User: The target is the sulfur carrier protein ThiS from Victivallis vadensis: MKINFNENEYETEAGTTLAAFLAAQKVNTARLILEYNGEVLDPAAELSGIVLNEGDRINAFSLVAGG

The starting antibody Fv, numbered sequentially along each chain, is: VH: EVQLVQSGAEVKKPGSSVKVSCKASGYDILYYNTHWVRQAPGQGLEWIGYINHFFDVTKYAQKFQGRVTLTSDKSTSTAYMELSSLRSEDTAVYYCARRKTPNNPGAVWGQGTTVTVSS VL: DIQMTQSPSSLSASVGDRVTITCRASEHIYRSLSWYQQKPGKVPKLLIYNADRLEEGVPSRFSGSGSGTDFTLTISSLQPEDVATYYCQHSYGGPWTFGQGTRLEIK

Folding the sequences together gives this model.
């Protein structure tokens, strides 16, 4: 199954969770904002409970100081 | 039990603003985004926007950009939607809602708040 | 923005009939489609998510199918309590976008 992470296409197994995918990419989620399919996730979101689907889009952004 | 309880009905004049509250009970709003949806009489459902309460990130439907503001009071687990420059077309029932999970929209809906805009 | 178009706008059927409602997305949305039921004076209720997954507590006579741009909600044997307006919705890749609704009535 194909998904997009930070505008790049990745192949993963059906049933893969967001937590498992990010772990496989060696992504450290500390100090990041995660966006899943256009919606920002809270820091306490249970990423192991988010089963990825074909065409899902995931973005990770650095927390921006300021404002 | 997870519930969203909204403020009472409002009657407003054109050109004024309305602020609808949505209090979460059985959970903390910091854990889930709050979506806002409205329904004009006899019409379908129309998405207004959402707020991520932890980061104070908002996204609005293009139609409402510039007139809507979504905020929250984290200490009371309450979300707010303010709509300004009201017109008769803004007469609707306004709902707050949240997903069950980001990928399962098994939503919890507030009971709705009727806003009537009449001169 | 992705537009969601439902067909038909309204529908009349007899108890026991098989009912089919369609939803078309203006862009490819994979399987990111949900179906809601709304009875008069009530809040919307989720029936189907991810195109074909039945929400907990929803009767098995409801089913969903489709992917890409064309999606279908089916009621295998219409019951009197199924009188409602039905909405499709996409919720991945951006804002929640609802179809215009399909009003279902009993003949």
């Amino acid at each position: 199954m194909k998904i997009n992470f930070n505008e790049n296409e990745y192949e993963t197994e059906a049933g893969t969770t967001l937590a498992a995918f990010l772990a496989a990419q060696k992504v450290n989620t500390a100090r990041l904002i995660l966006e899943y399919n256009g919606e920002v996730l809270d820091p306490a979101a249970e990423l192991s409970g988010i089963v990825l689907n074909e065409g899902d889009r995931i973005n990770a952004f650095s927390l921006v100081a300021g404002g | 039990e997870v519930q969203l309880v909204q403020s009472g009905a409002e009657v407003k004049k054109p050109g004024s603003s309305v602020k609808v509250s949505c209090k979460a009970s059985g959970y903390d709003i910091l854990y889930y985004n709050t979506h806002w949806v409205r329904q004009a009489p006899g019409q379908g459902l129309e998405w207004i926007g959402y707020i991520n309460h932890f980061f104070d990130v908002t996204k609005y439907a293009q139609k409402f950009q510039g007139r809507v503001t979504l905020t929250s009071d984290k200490s009371t687990s309450t979300a707010y939607m303010e709509l300004s420059s009201l017109r008769s077309e803004d007469t609707a029932v306004y709902y707050c809602a949240r997903r069950k999970t980001p990928n399962n929209p098994g939503a919890v809906w507030g009971q709705g708040t009727t806003v009537t805009v009449s001169s | 923005d992705i537009q969601m178009t439902q067909s038909p706008s309204s529908l009349s059927a007899s108890v026991g009939d098989r009912v089919t409602i369609t939803c078309r997305a203006s862009e490819h949305i994979y399987r990111s489609l949900s179906w809601y039921q709304q009875k008069p004076g009530k809040v919307p209720k989720l029936l189907i998510y991810n195109a074909d997954r039945l929400e907990e507590g929803v009767p098995s006579r409801f089913s969903g199918s489709g992917s890409g741009t064309d999606f279908t909600l089916t009621i295998s044997s219409l019951q009197p309590e199924d009188v409602a307006t039905y909405y499709c919705q996409h919720s991945y890749g951006g804002p929640w976008t609802f179809g215009q609704g399909t009003r279902l009535e009993i003949k």

Advisor: All structures and binding effects here are computed predictions, not experimental measurements.

User: The first mutant combines heavy-chain L30->F, F55->E and R99->E. L30 grazes target D42, F55 rests against target I33, V40, P43 and L63, and R99 forms a salt bridge with target E39. How does it fare?

Advisor: It is far inferior by the score, with no reliable pose. The new glutamates probably face a like charge and a hydrophobic patch. The parent sequence stays.

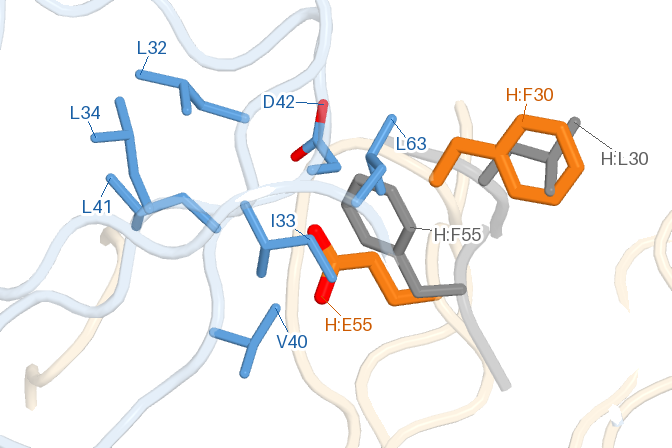
Heavy-chain F55->E and L30->F are overlaid near target I33, V40 and D42, with old side chains gray, new ones orange and target residues blue. The close-ups each come from a single predicted structure, whose polar contacts are dashed; the discussion ignores those that don't recur across predictions.

User: What about heavy-chain P102->V and N103->W in CDR-H3? Both residues contact target Y36 and I50; P102 also meets L41, and N103 hydrogen-bonds to the V51 backbone.

Advisor: The pair is expected to hurt badly, and its placement is uncertain. Losing proline may loosen the loop, or tryptophan may not fit.

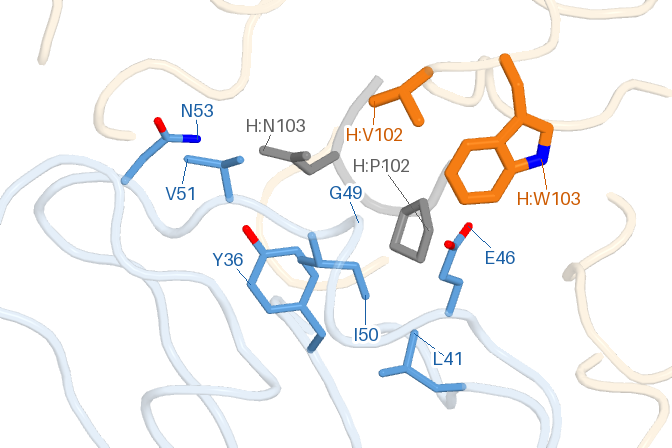
Heavy-chain P102->V and N103->W are overlaid near target Y36, I50 and V51.

User: And heavy-chain N103->W with light-chain Y92->F, where the tyrosine lies against target N37?

Advisor: This is also far inferior by the score, without a dependable pose. The recurring tryptophan is the suspect, though it is never tested alone.

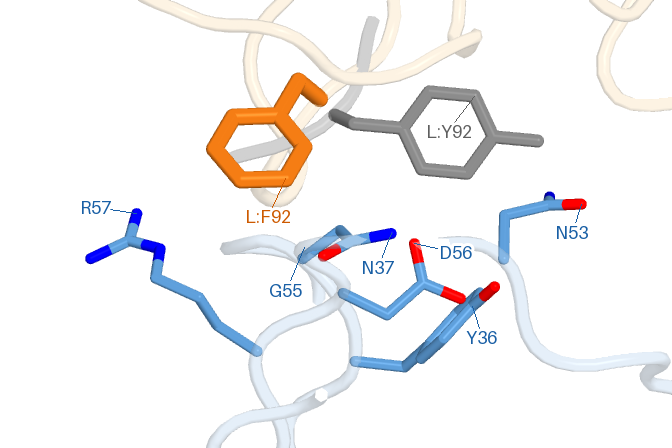
Light-chain Y92->F is overlaid near target N37, G55 and R57.

User: Next are heavy-chain N52->D, K59->I and R99->Y. N52 and K59 hydrogen-bond to the target backbone at V40 and G38, respectively, while R99 pairs with E39.

Advisor: Expect them to hurt greatly; no convincing complex emerges. Removing two positive charges and adding a negative one plausibly suits this acidic surface poorly.

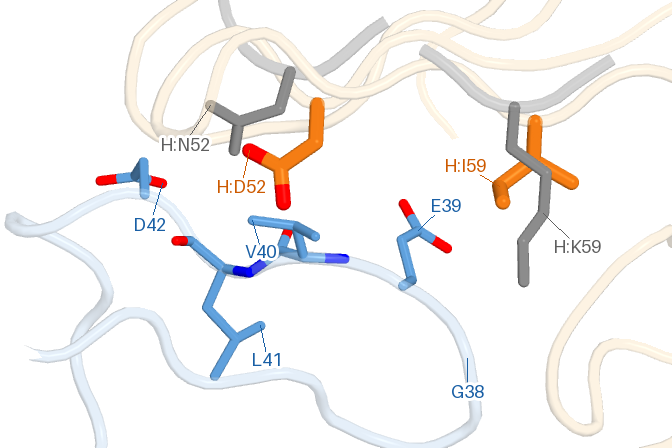
Heavy-chain N52->D and K59->I are overlaid near target G38, E39 and V40.

User: How about heavy-chain N103->D, at the hydrogen bond to target V51, with light-chain S91->D, where serine brushes target N37?

Advisor: By the score it is much inferior, and its pose is unresolved. Partly burying two carboxylates may be too costly.

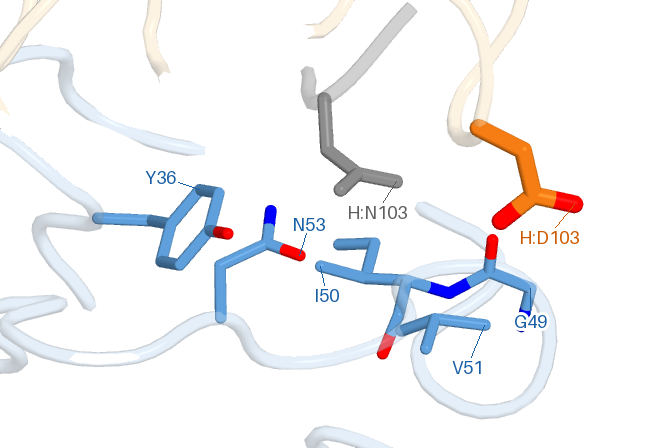
Heavy-chain N103->D is overlaid near target Y36, I50 and V51.

User: Take heavy-chain R99->S and N103->L, the partners of target E39 and V51.

Advisor: These substitutions are expected to hurt severely, leaving no trustworthy pose. Serine cannot form the salt bridge, and leucine has no polar group, so either could be responsible.

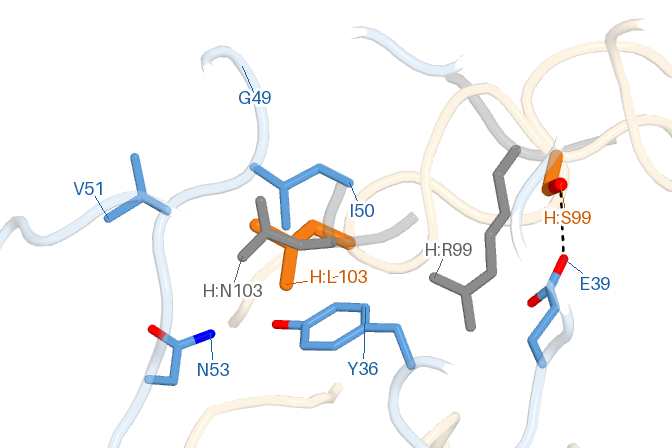
Heavy-chain R99->S and N103->L appear with target E39, I50 and V51.

User: What of heavy-chain N33->W and R99->N? Both old residues engage target E39, and N33 also hydrogen-bonds to the V40 backbone.

Advisor: The mutant is far inferior by the score and cannot be placed reliably. Target E39 likely loses two partners while being crowded by tryptophan. The starting design remains the parent sequence.

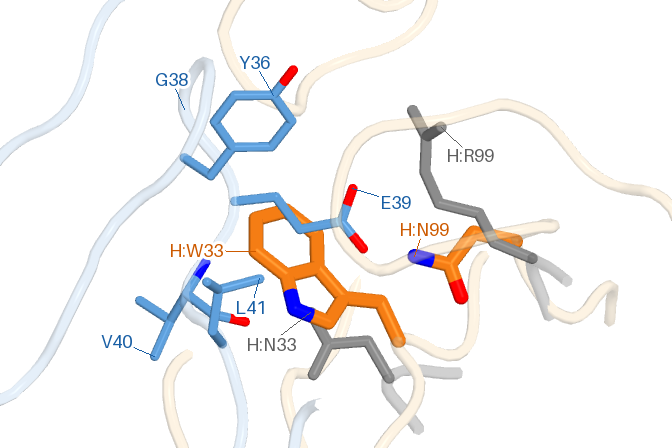
Heavy-chain N33->W and R99->N are overlaid near target E39 and V40.

User: In CDR-H2, heavy-chain N52 touches target V40 and bonds to its backbone, and F54 leans on target P43. What do N52->Q and F54->Y do?

Advisor: They are expected to help, and this mutant becomes the parent sequence. Q52 still touches target V40 but lacks the hydrogen bond, while Y54 stays against P43. Those contacts do not explain the gain.

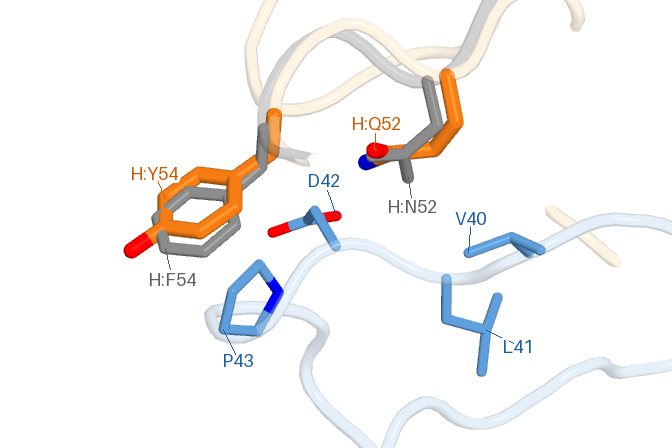
Heavy-chain N52->Q and F54->Y appear with target V40 and P43.

User: Now consider heavy-chain H35->D, Q52->I and R99->N. H35 hydrogen-bonds to target E39, R99 pairs with its charge, and Q52 touches target V40.

Advisor: The result is much inferior by the score, with no credible pose. Target E39 would lose its counter-charge and gain an acidic neighbor, probably outweighing anything isoleucine does.

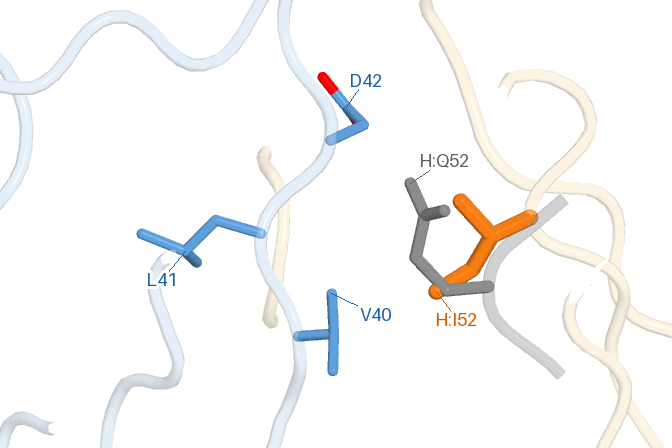
Heavy-chain Q52->I appears with target V40, L41 and D42.

User: What about heavy-chain Q52->W and Y54->F with light-chain Y92->N? The old residues contact target V40, P43, and the N37 and G55 pair, respectively.

Advisor: This mutant is superior by the score and is the new parent sequence. The pose shifts: heavy-chain W52 covers target E35, G38 and V40, F54 meets I33 and V40, and the light-chain N92 backbone hydrogen-bonds to target R57. Heavy-chain Y31 trades target A44 for V40, L41 and P43, while heavy-chain N33 loses its earlier hydrogen bonds. Better aromatic packing may compensate, but no single substitution can be credited.

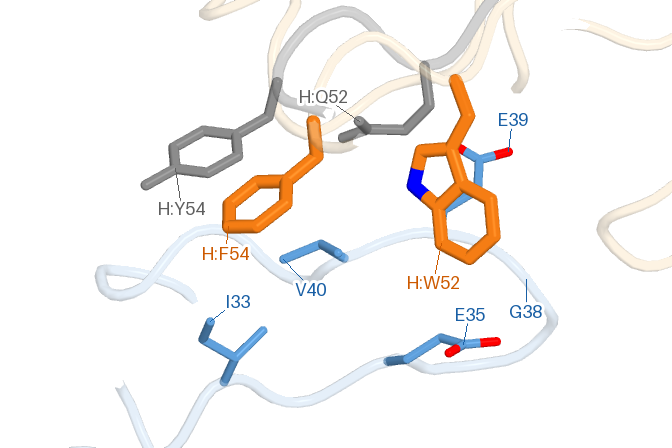
Heavy-chain Q52->W and Y54->F appear near target I33, E35 and V40, with the old binder overlaid on the new pose.

User: Heavy-chain Y31 now spans target V40 through P43, and R99 holds target E39 and the Y36 backbone. What follows from Y31->K and R99->G?

Advisor: They are expected to hurt a great deal, and no firm pose remains. Losing both a broad ring and the salt bridge is the likely cause.

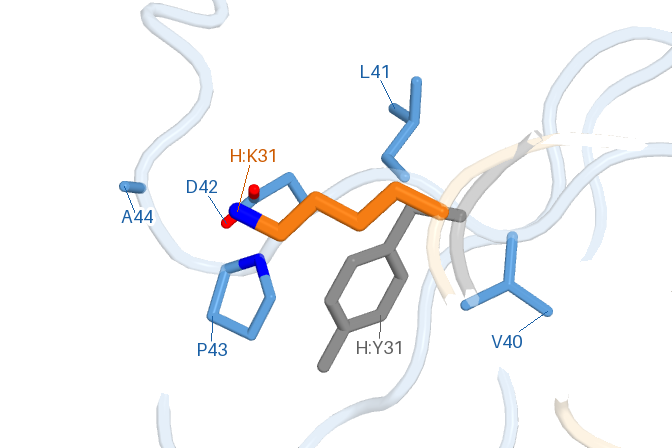
Heavy-chain Y31->K is overlaid near target V40, L41, D42 and P43.

User: And heavy-chain F54->Y with light-chain N92->D? F54 contacts target I33 and V40, and N92 bonds through its backbone to target R57.

Advisor: It is far inferior by the score, with an uncertain pose. Tyrosine was tolerated earlier, so perhaps its hydroxyl fits the shifted arrangement poorly, or the added negative charge is unfavorable.

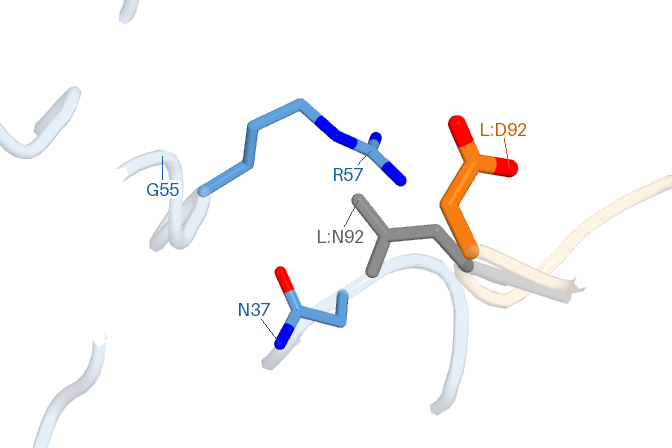
Light-chain N92->D is overlaid near target N37, G55 and R57.

User: How do heavy-chain F54->N, R99->Y and P102->R compare? F54 sits on target I33 and V40, R99 on E39, and P102 on Y36, L41 and I50.

Advisor: Together they should hurt heavily, and the complex is not reliably placed. Two hydrophobic contacts turn polar as the salt bridge goes, so several causes are plausible.

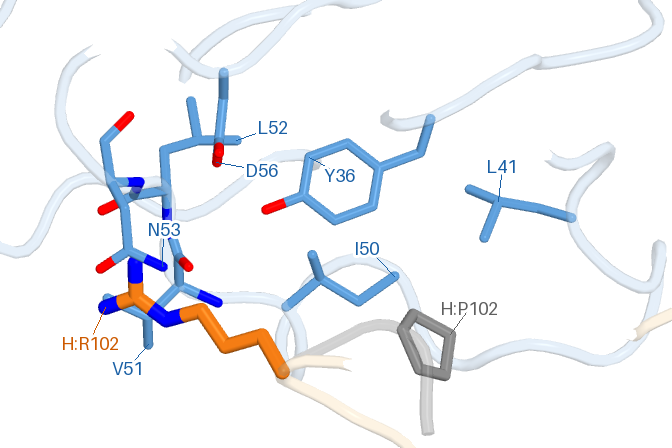
Heavy-chain P102->R is overlaid near target Y36, L41 and I50.

User: Consider heavy-chain W52->Y and T101->S with light-chain N92->Y. W52 covers target E35, G38 and V40, T101 has no lasting contact, and N92 bonds to target R57.

Advisor: The mutant is about level by the score, so the parent sequence stays. Heavy-chain Y52 hydrogen-bonds to target E35 and touches G38, E39 and V40. Neither heavy-chain S101 nor light-chain Y92 keeps a steady contact. Gains and losses may cancel.

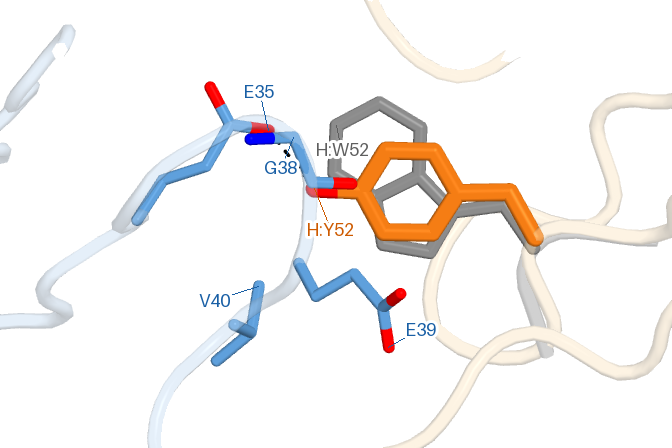
Heavy-chain W52->Y appears with target E35, G38, E39 and V40.

User: What about heavy-chain W52->Q, at that same site, and N103->S, where asparagine touches target I50 and bonds to the V51 backbone?

Advisor: This one is superior by the score and takes over as the parent sequence. Q52 hydrogen-bonds to target E35 and the G38 backbone, S103 only skims G49, I50 and V51, and heavy-chain F55 gains contact with target I33. Glutamine's amide may suit this polar spot, though serine could contribute too.

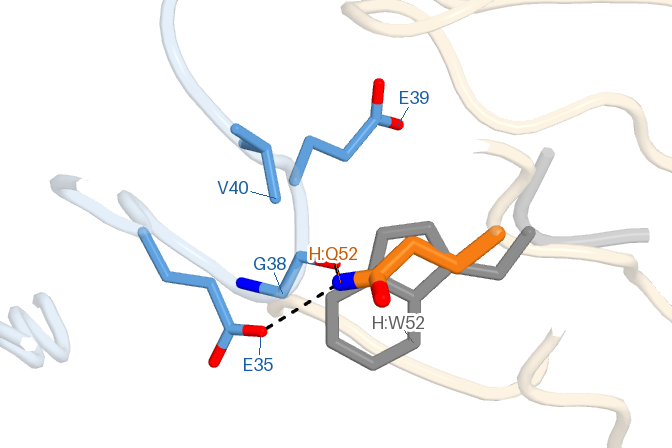
Heavy-chain W52->Q appears with target E35, G38 and V40.

User: Next come heavy-chain Q52->L and light-chain N50->S and G93->S. Q52 has those hydrogen bonds, N50 grazes target N53, and G93 brushes target N37, G38 and R57.

Advisor: They are expected to hurt considerably. Heavy-chain L52 just rests on target V40; light-chain S50 makes no steady contact, and S93 presses on target N37. The lost hydrogen bonds may matter, as may replacing the flexible glycine.

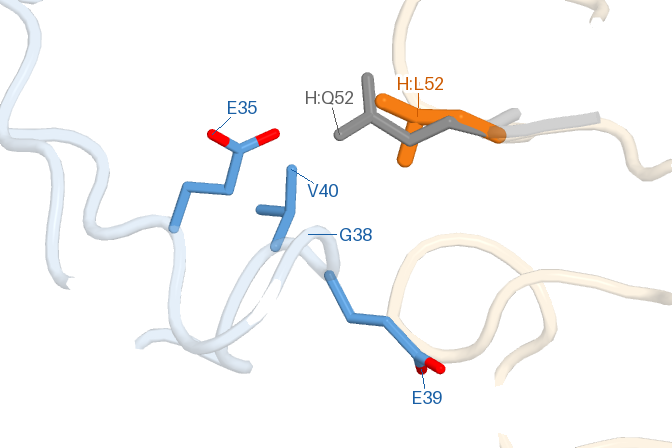
Heavy-chain Q52->L appears with target E35, G38 and V40.

User: And light-chain G93->S with heavy-chain F55->Y, where phenylalanine contacts target I33, V40 and F61?

Advisor: By the score it is far inferior. Heavy-chain Y55 lies on target P43 instead, and heavy-chain N33 loses a backbone hydrogen bond to target E39. Light-chain S93 grazes target G38 and R57, while N92 gains contact with N37. The hydroxyl may drive the ring off its hydrophobic patch, but G93->S is again a suspect.

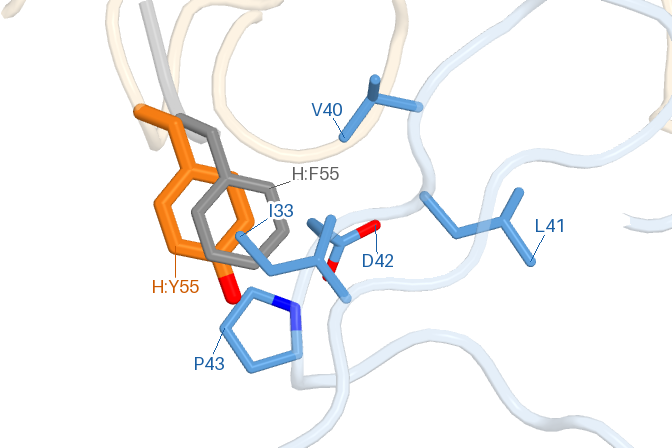
Heavy-chain F55->Y appears near target I33, V40 and P43, with the old binder overlaid on the new pose.

User: What of heavy-chain Y31->V and F54->R with light-chain R53->K? Y31 covers target V40 through P43, F54 touches I33 and V40, and R53 has no stable contact.

Advisor: Expect this to hurt substantially. The pose moves, heavy-chain V31 scarcely reaches target V40 and D42, and neither heavy-chain R54 nor light-chain K53 holds a contact. Heavy-chain Q52 exchanges its bond to target G38 for contact with V40, which heavy-chain F55 loses. Removing two rings probably undoes the packing around target V40.

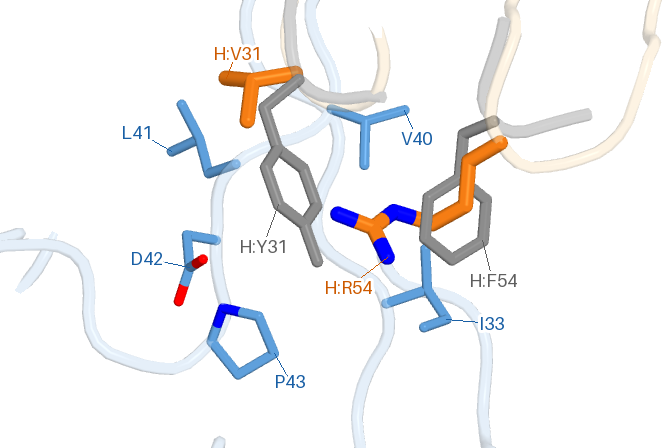
Heavy-chain Y31->V and F54->R appear with target I33, V40 and P43.

User: Which design is best overall?

Advisor: It carries heavy-chain N52->Q and N103->S and light-chain Y92->N, with heavy-chain F54 restored. It is far superior to the start by the score, and its predicted interface is confident.

Its sequence is: VH: EVQLVQSGAEVKKPGSSVKVSCKASGYDILYYNTHWVRQAPGQGLEWIGYIQHFFDVTKYAQKFQGRVTLTSDKSTSTAYMELSSLRSEDTAVYYCARRKTPSNPGAVWGQGTTVTVSS VL: DIQMTQSPSSLSASVGDRVTITCRASEHIYRSLSWYQQKPGKVPKLLIYNADRLEEGVPSRFSGSGSGTDFTLTISSLQPEDVATYYCQHSNGGPWTFGQGTRLEIK

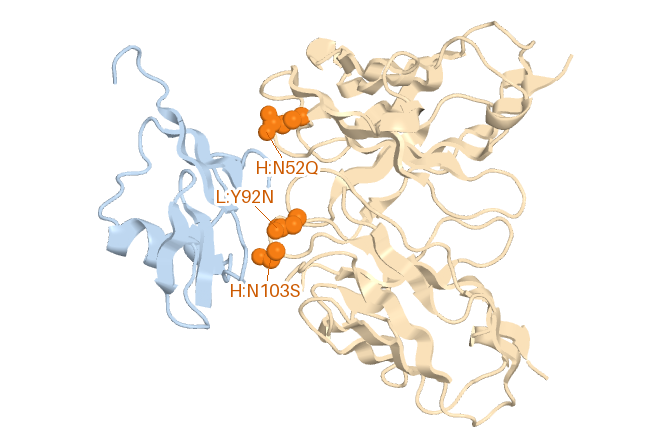
The final complex shows the target pale blue, the binder pale orange and side chains differing from the start as orange spheres.

User: What does this target want from a binder?

Advisor: The predictions favor a positive charge at target E39, supplied by heavy-chain R99 with polar support from N33. Every mutant lacking that arginine fares far worse, although each has other substitutions too.

They also favor heavy-chain rings on hydrophobic surfaces: Y31 along target V40 through P43, F54 and F55 on I33 and V40, and P102 against Y36, L41 and I50. Light-chain Y30 adds contact with target E54 and G55. Heavy-chain position 52 accepts aromatics, but the best design uses glutamine to hydrogen-bond with target E35 and G38, alongside a small, neutral serine at heavy-chain 103.

Judging from combined substitutions, the predictions disfavor added acidic residues at the interface, large hydrophobic side chains at heavy-chain 103, serine at light-chain 93, and small or charged replacements for the aromatic rings.